Side-chain swaps in a minibinder against a DUF2004 domain-containing protein

The target is a DUF2004 domain-containing protein from Cyanobacteriota.

Target sequence: MTSTPNELARRTQVALEAIQDSTGTEAGKFGADLFVSHHLEEIDAAYWLERLGTGKPGSRQILGLLIPIFDSDQREDGDFETLDFTLPGDVSNYLLSVQFDDSGNVIAIYMES

Starting binder sequence: SIREKFIELGIEYLEEAYEKGEIDEKTMNELIKYVKEEYAKEEQPSSKILQKVQKEVKRLANQ

Predicted complex (target, then binder):
């Protein structure tokens, strides 16, 4: 069994890749794509210009800004069944929640409030 | 409200699935009821209900 920091790092990378890979697919319709379309509608173009160099970013650019939300109490039991991600700068009340199976494979990506 | 937005998205998806022939009218109406009932229960709405509906439509369309 890998140590907790190594597994967390692996799952973080896998989750971010899965989020990117889901864009434009049926799997992304009510996950990453919904997250992108909502935030394009609700966040001022100045945010996108500052962080991405464009006021009209693509899905992959927006999702590339995602940062993990870590709470040490949530990881005390080594329970990495779900990892959460959001936009930096406290501009969103939503997150993308990535759910894993027992083998550490991504099985779902939800948009949550 | 966000709850109303998720319900609206679910209804739109189900009506589109019916128009595409993926589900029949009875199934569409049953799933719309399901969406409304489940979101009425959720304290913190998420896309989970929509994704469950999406999976069920796919399952039925493959029968």
């Amino acid at each position: 069994m890998t140590s907790t920091p190594n597994e967390l790092a692996r799952r973080t990378q896998v989750a971010l890749e899965a989020i990117q890979d889901s864009t434009g697919t049926e799997a992304g319709k009510f996950g990453a794509d919904l997250f992108v379309s909502h935030h394009l509608e609700e966040i001022d173009a100045a945010y996108w210009l500052e962080r991405l160099g464009t006021g009209k970013p693509g899905s992959r650019q927006i999702l590339g800004l995602l940062i993990p939300i870590f709470d040490s109490d949530q990881r005390e039991d080594g329970d990495f069944e779900t990892l959460d991600f959001t936009l930096p700068g406290d501009v969103s009340n939503y997150l993308l929640s990535v759910q894993f199976d027992d083998s550490g494979n991504v099985i779902a990506i939800y948009m949550e409030s | 409200s966000i709850r109303e937005k998720f319900i609206e998205l679910g209804i739109e998806y189900l009506e589109e699935a019916y128009e595409k022939g993926e589900i029949d009218e009875k199934t569409m109406n049953e799933l719309i009821k399901y969406v409304k009932e489940e979101y009425a229960k959720e304290e913190q709405p998420s896309s989970k209900i929509l994704q469950k509906v999406q999976k069920e439509v796919k399952r039925l369309a493959n029968q």

All structures and binding outcomes described here are computed predictions, not measurements.

L9Y is a predicted improvement in binding over the starting design. In the binder's first helix, leucine rests against target L34. Tyrosine keeps that contact and reaches target H38 with a hydrogen bond, while binder I2 gains contact with target S113 and binder F6 with target Y94 and M111. A ring with a polar tip plausibly suits this partly nonpolar surface. The variant becomes the template, the best design so far and the basis for further swaps.

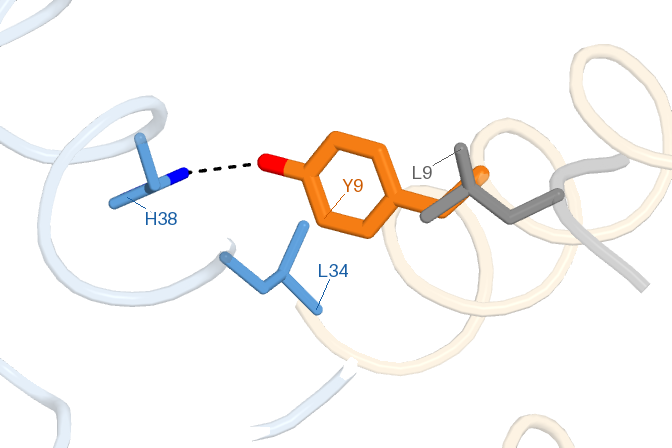
L9Y beside target L34 and H38, with the old side chain gray, the new one orange and target residues blue. Throughout, dashed lines are the polar contacts of just the one model drawn; the text counts only contacts that most of the models share.

After I2M+Q44K, predicted affinity is level with that of the template, which is retained. Methionine adds target H38 and M111 to the contacts isoleucine makes with Y94 and S113, but binder Y9 loses its hydrogen bond and F6 leaves target Y94, so gains and losses may cancel. Binder loop residue 44 only grazes the target in either form.

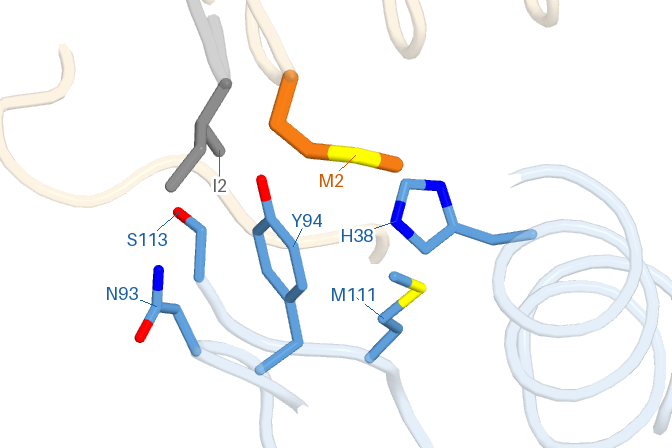
I2M among target H38, N93, Y94, M111 and S113.

For the binder carrying P45N+S46R, modelled association is strongly disfavored relative to the template. In the template's loop, P45 hydrogen-bonds through its backbone to target S113, and S46 lies against target E112. The variant cannot be placed reliably, so its contacts are unknown. Lost proline rigidity or the bulk of arginine could be responsible.

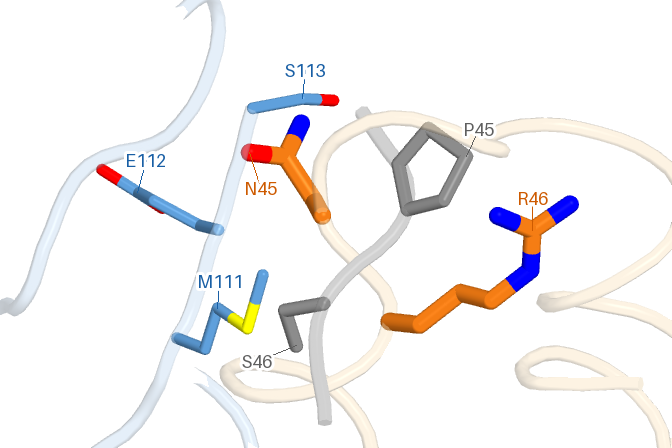
P45N+S46R near target M111, E112 and S113.

The I2F+Q44L variant is predicted to bind far less tightly than the template, and its position on the target is uncertain. A rigid phenyl ring may fit poorly where isoleucine meets target Y94 and S113, but its effect cannot be separated from that of a nonpolar leucine in the binder's loop.

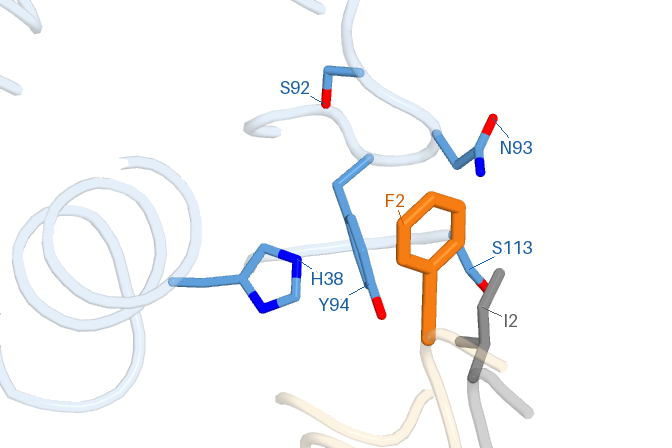
I2F overlaid on the template's pose, near target H38, S92, N93, Y94 and S113.

I2M+K5R counts as a gain in predicted binding. In the first helix, lysine only brushes target E42 and Y94, whereas arginine forms salt bridges with target E41 and E42. Methionine keeps the contacts with target Y94 and S113 and adds N93, and binder K48 gains a hydrogen bond to target Q99. Charge pairing and wider packing may both contribute, though neither swap is tested alone. Both enter the template.

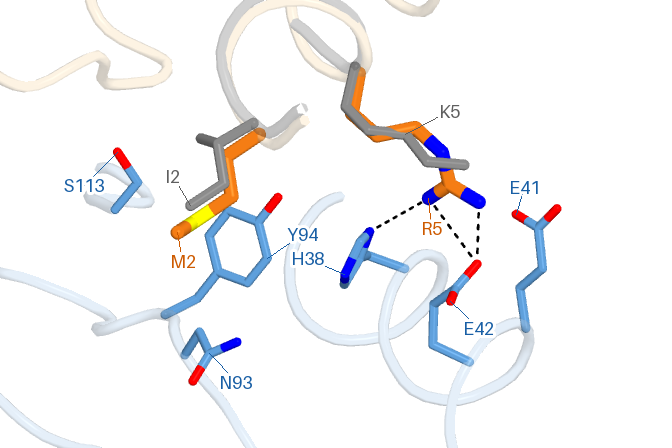
I2M+K5R with target H38, E41, E42, N93, Y94 and S113.

After S46E+L50K, the binder is expected to show a large loss in affinity. In the template, S46 sits against target Y110 and E112, and L50, in the third helix, against target F30. No dependable bound structure emerges for the variant. Glutamate might be repelled by target E112, and lysine would bring a charge to a nonpolar contact.

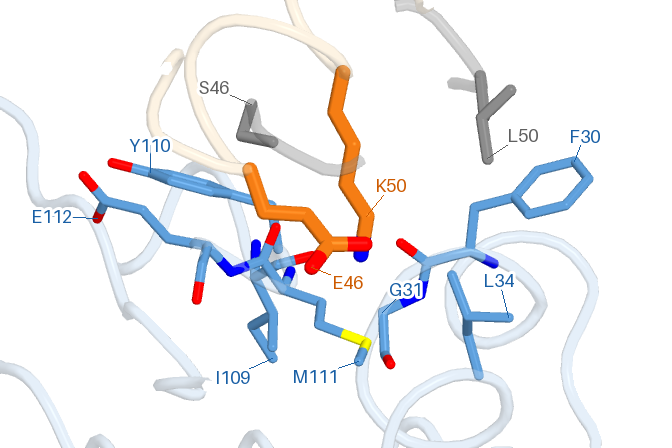
S46E+L50K overlaid on the template's pose, with target residues including F30, L34, Y110 and E112.

With K48E+Q51L, computed association is much less favorable than for the template. Both third-helix positions keep their packing, 48 on target Y110 and 51 on target F30. However, glutamate loses lysine's hydrogen bond to target Q99, and leucine cannot reproduce glutamine's bonds to the backbone of target F30 and I109. Binder Y9 also loses its bond to target H38. Packing appears to be a poor replacement for these polar links.

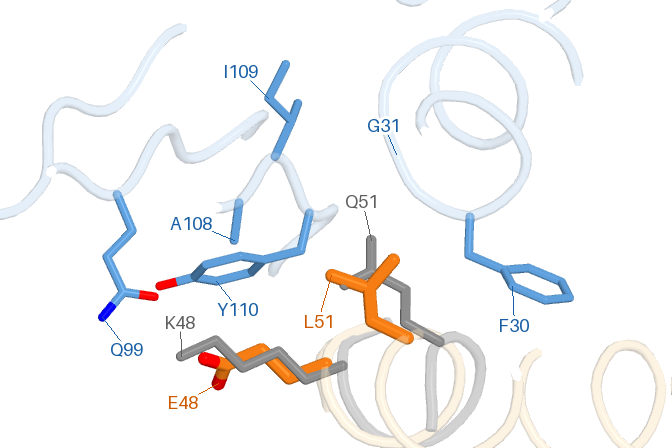
K48E+Q51L with target residues including F30, Q99, I109 and Y110.

The P45A+L50V variant binds much more weakly than the template in the prediction. Alanine preserves the backbone bonds to target S113 and valine still touches target F30, so the local contacts do not explain the drop. A looser loop or a shorter side chain might shift the binder, in keeping with rearranged contacts at binder M2 and the separation of binder F6 from target Y94.

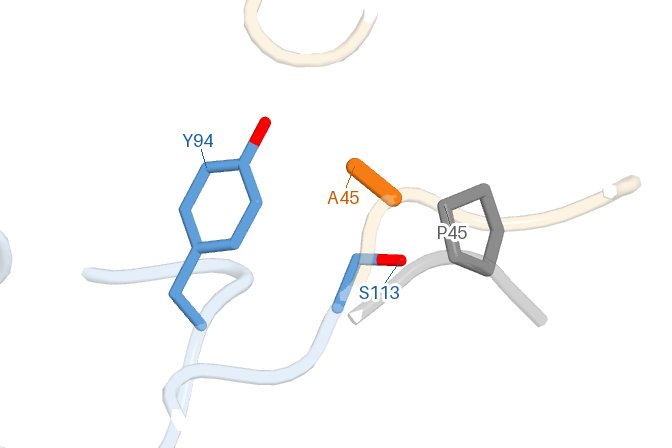
P45A beside target Y94 and S113.

Q44Y is a setback for predicted binding. In the current template, this loop glutamine lies against target E112 and hydrogen-bonds both to it and to the backbone of target S113. Tyrosine makes only glancing contact with S113, which suggests that the flexible amide reaches partners the ring cannot.

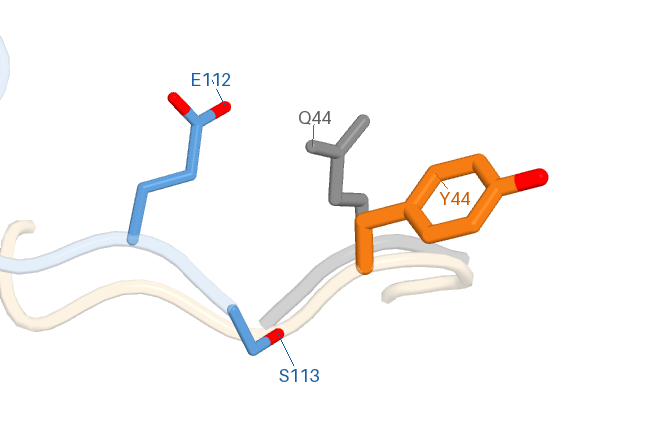
Q44Y beside target E112 and S113.

After S46Y+Q51T, predicted affinity falls far below that of the template, and the variant has no trustworthy placement. Threonine is probably too short to make glutamine's bonds to the backbone of target F30 and I109, while tyrosine may crowd the space serine occupies by target Y110 and E112. Either could account for the loss.

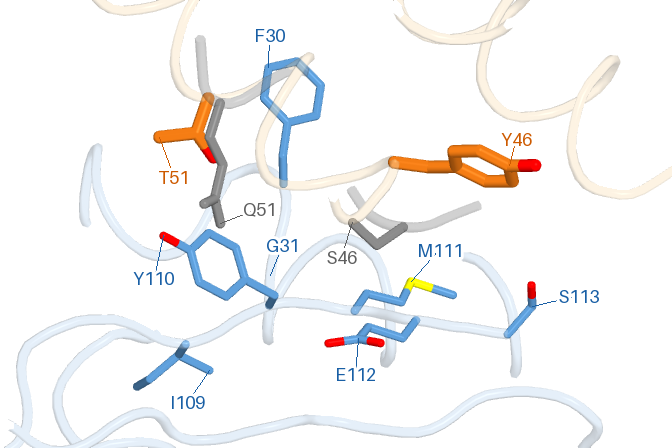
S46Y+Q51T with target residues including F30, I109, Y110 and E112.

For the binder carrying L50P, association is predicted to be heavily disfavored. Proline still contacts target F30, although binder Q54 loses touch with target K29 and binder M2 with target N93. Proline is shorter than leucine and lacks a backbone amide hydrogen, so it may both cover F30 less well and distort the third helix.

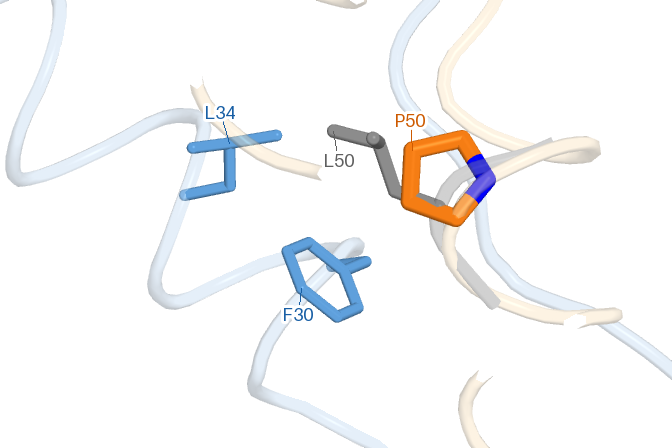
L50P beside target F30 and L34.

The K58E variant is expected to bind about as tightly as the template and is not carried forward. Lysine, late in the third helix, lies against target E26 and forms a salt bridge with it, whereas glutamate puts a like charge nearby. The tolerance of this reversal suggests that the pair contributes little, perhaps because water screens it.

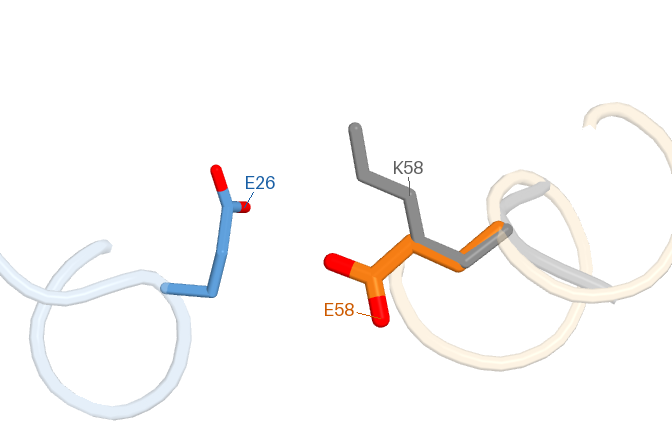
K58E beside target E26.

Y9N+S47I amounts to a major loss in modelled binding, and the variant's contacts cannot be assigned with confidence. In the template, S47 in the third helix nestles against target F30 and M111 and hydrogen-bonds to their backbone. Isoleucine is bulkier and has no hydroxyl to offer. Asparagine is also unlikely to span target L34 and H38 as tyrosine does, so both swaps are suspect.

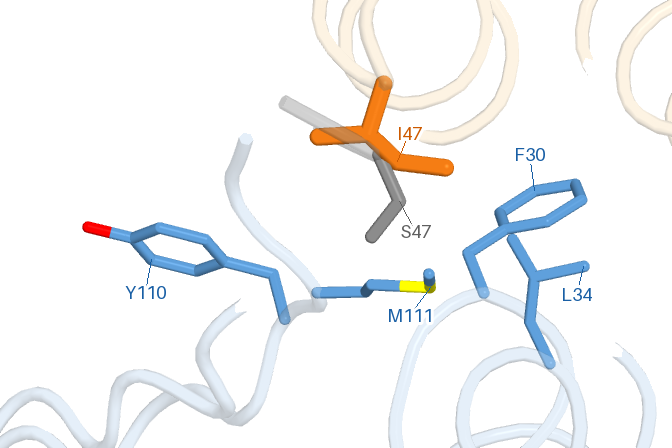
S47I among target F30, L34, Y110 and M111.

After S47T+L50A, the binder shows a steep decline in computed affinity. Threonine retains serine's hydrogen bonds but no longer packs against target M111, and alanine still reaches target F30. These modest contact changes do not fully explain the result. The added methyl at binder position 47 may fit poorly, or alanine may bury too little of the target's ring.

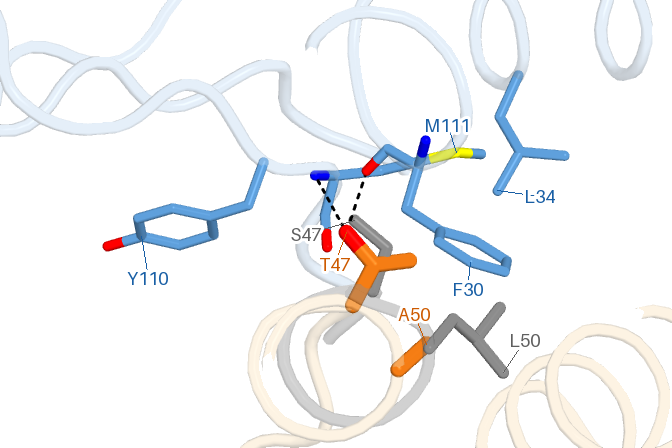
S47T+L50A among target F30, L34, Y110 and M111.

With Q51L alone, predicted association is less favorable than for the template. Leucine stays against target F30 but gives up the bonds to the backbone of target F30 and I109, the likely cause of the loss. Binder F6 and Y9 again lose their links to target Y94 and H38, respectively. The penalty is smaller than for K48E+Q51L, implying that K48E adds a cost in that pair.

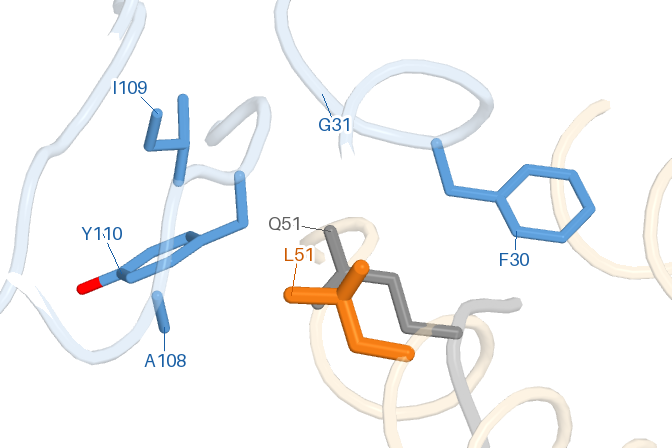
Q51L near target F30, G31, A108, I109 and Y110.

The R5H+P45Q variant is modelled as binding far more weakly than the template, with no well-defined bound arrangement. Histidine, shorter and mostly neutral, would probably not keep arginine's salt bridges to target E41 and E42, and glutamine may loosen the binder's loop beside target S113. The pair does not reveal which change matters.

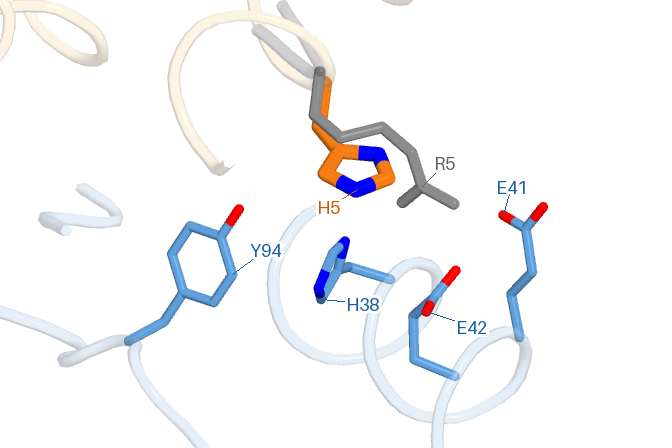
R5H overlaid on the template's pose, near target H38, E41, E42 and Y94.

M2P+R5E is an advance in predicted binding. Proline keeps the contacts with target Y94 and S113 while dropping N93, and is probably tolerated because a helix's first turn does not need its amide hydrogen. Glutamate gives up the salt bridges and sits near the like charge of target E42, but hydrogen-bonds to target Y94. The bridges thus appear dispensable, although the gain cannot be assigned to either swap. Both enter the template.

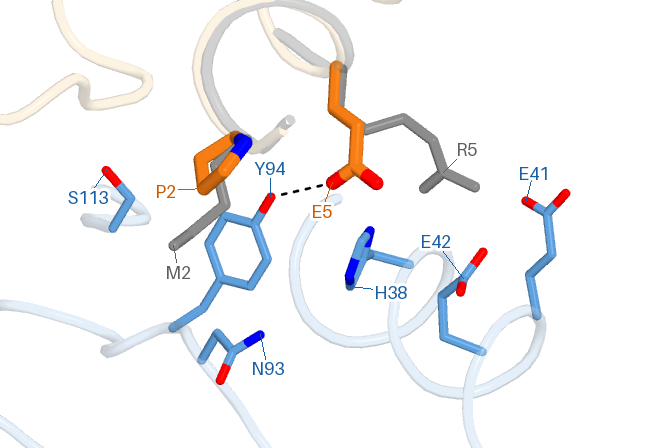
M2P+R5E with target H38, E41, E42, N93, Y94 and S113.

After Y13A+P45A, expected affinity is lower than that of the template. In the first helix, Y13 covers target K29 and F30, whereas alanine reaches only F30. Binder Q54 also parts from target K29. In the loop, A45 keeps the backbone-to-backbone bond with target S113 but loses the other hydrogen bonding to it. Either the reduced coverage or the weaker loop attachment could explain the decline.

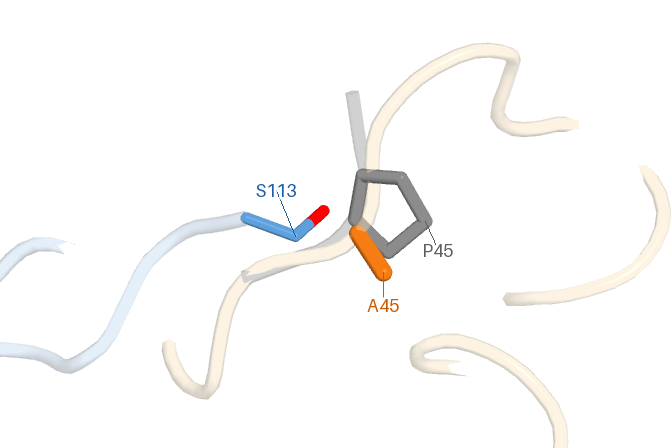
P45A beside target S113.

The best design overall is the template produced by M2P+R5E. It differs from the start by I2P+K5E+L9Y, has a confidently modelled interface and is predicted to bind far better.

Final binder sequence: SPREEFIEYGIEYLEEAYEKGEIDEKTMNELIKYVKEEYAKEEQPSSKILQKVQKEVKRLANQ

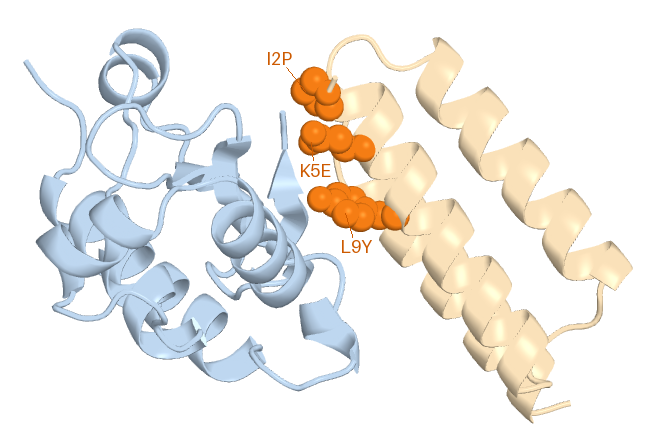
The final complex, with the target pale blue, the binder pale orange and the side chains of I2P+K5E+L9Y as orange spheres.

The predictions favor a binder that covers target F30, L34 and Y94 with sizeable nonpolar or aromatic side chains, here F6, Y9, Y13 and L50. Tyrosine at binder position 9, which also bonds to target H38, is the only gain traced to a single swap. Beside this packing, they favor polar groups that satisfy the target's backbone: a small serine at 47 for target F30 and M111, glutamine at 51 for F30 and I109, and glutamine at 44 for S113. Binder P45, S46 and K48 are best retained, although the evidence for them, as for S47 and Y13, comes from paired swaps. Proline at 2 and glutamate at 5 are favored together, next to target Y94.

The predictions disfavor leucine at binder position 51, tyrosine at 44 and proline at 50. Every pair that shrinks or charges L50, enlarges S46 or S47, or replaces P45 also fares poorly. Salt bridges to target E26, E41 and E42 appear optional, so close packing and well-placed hydrogen bonds seem to matter more here than matching those charges.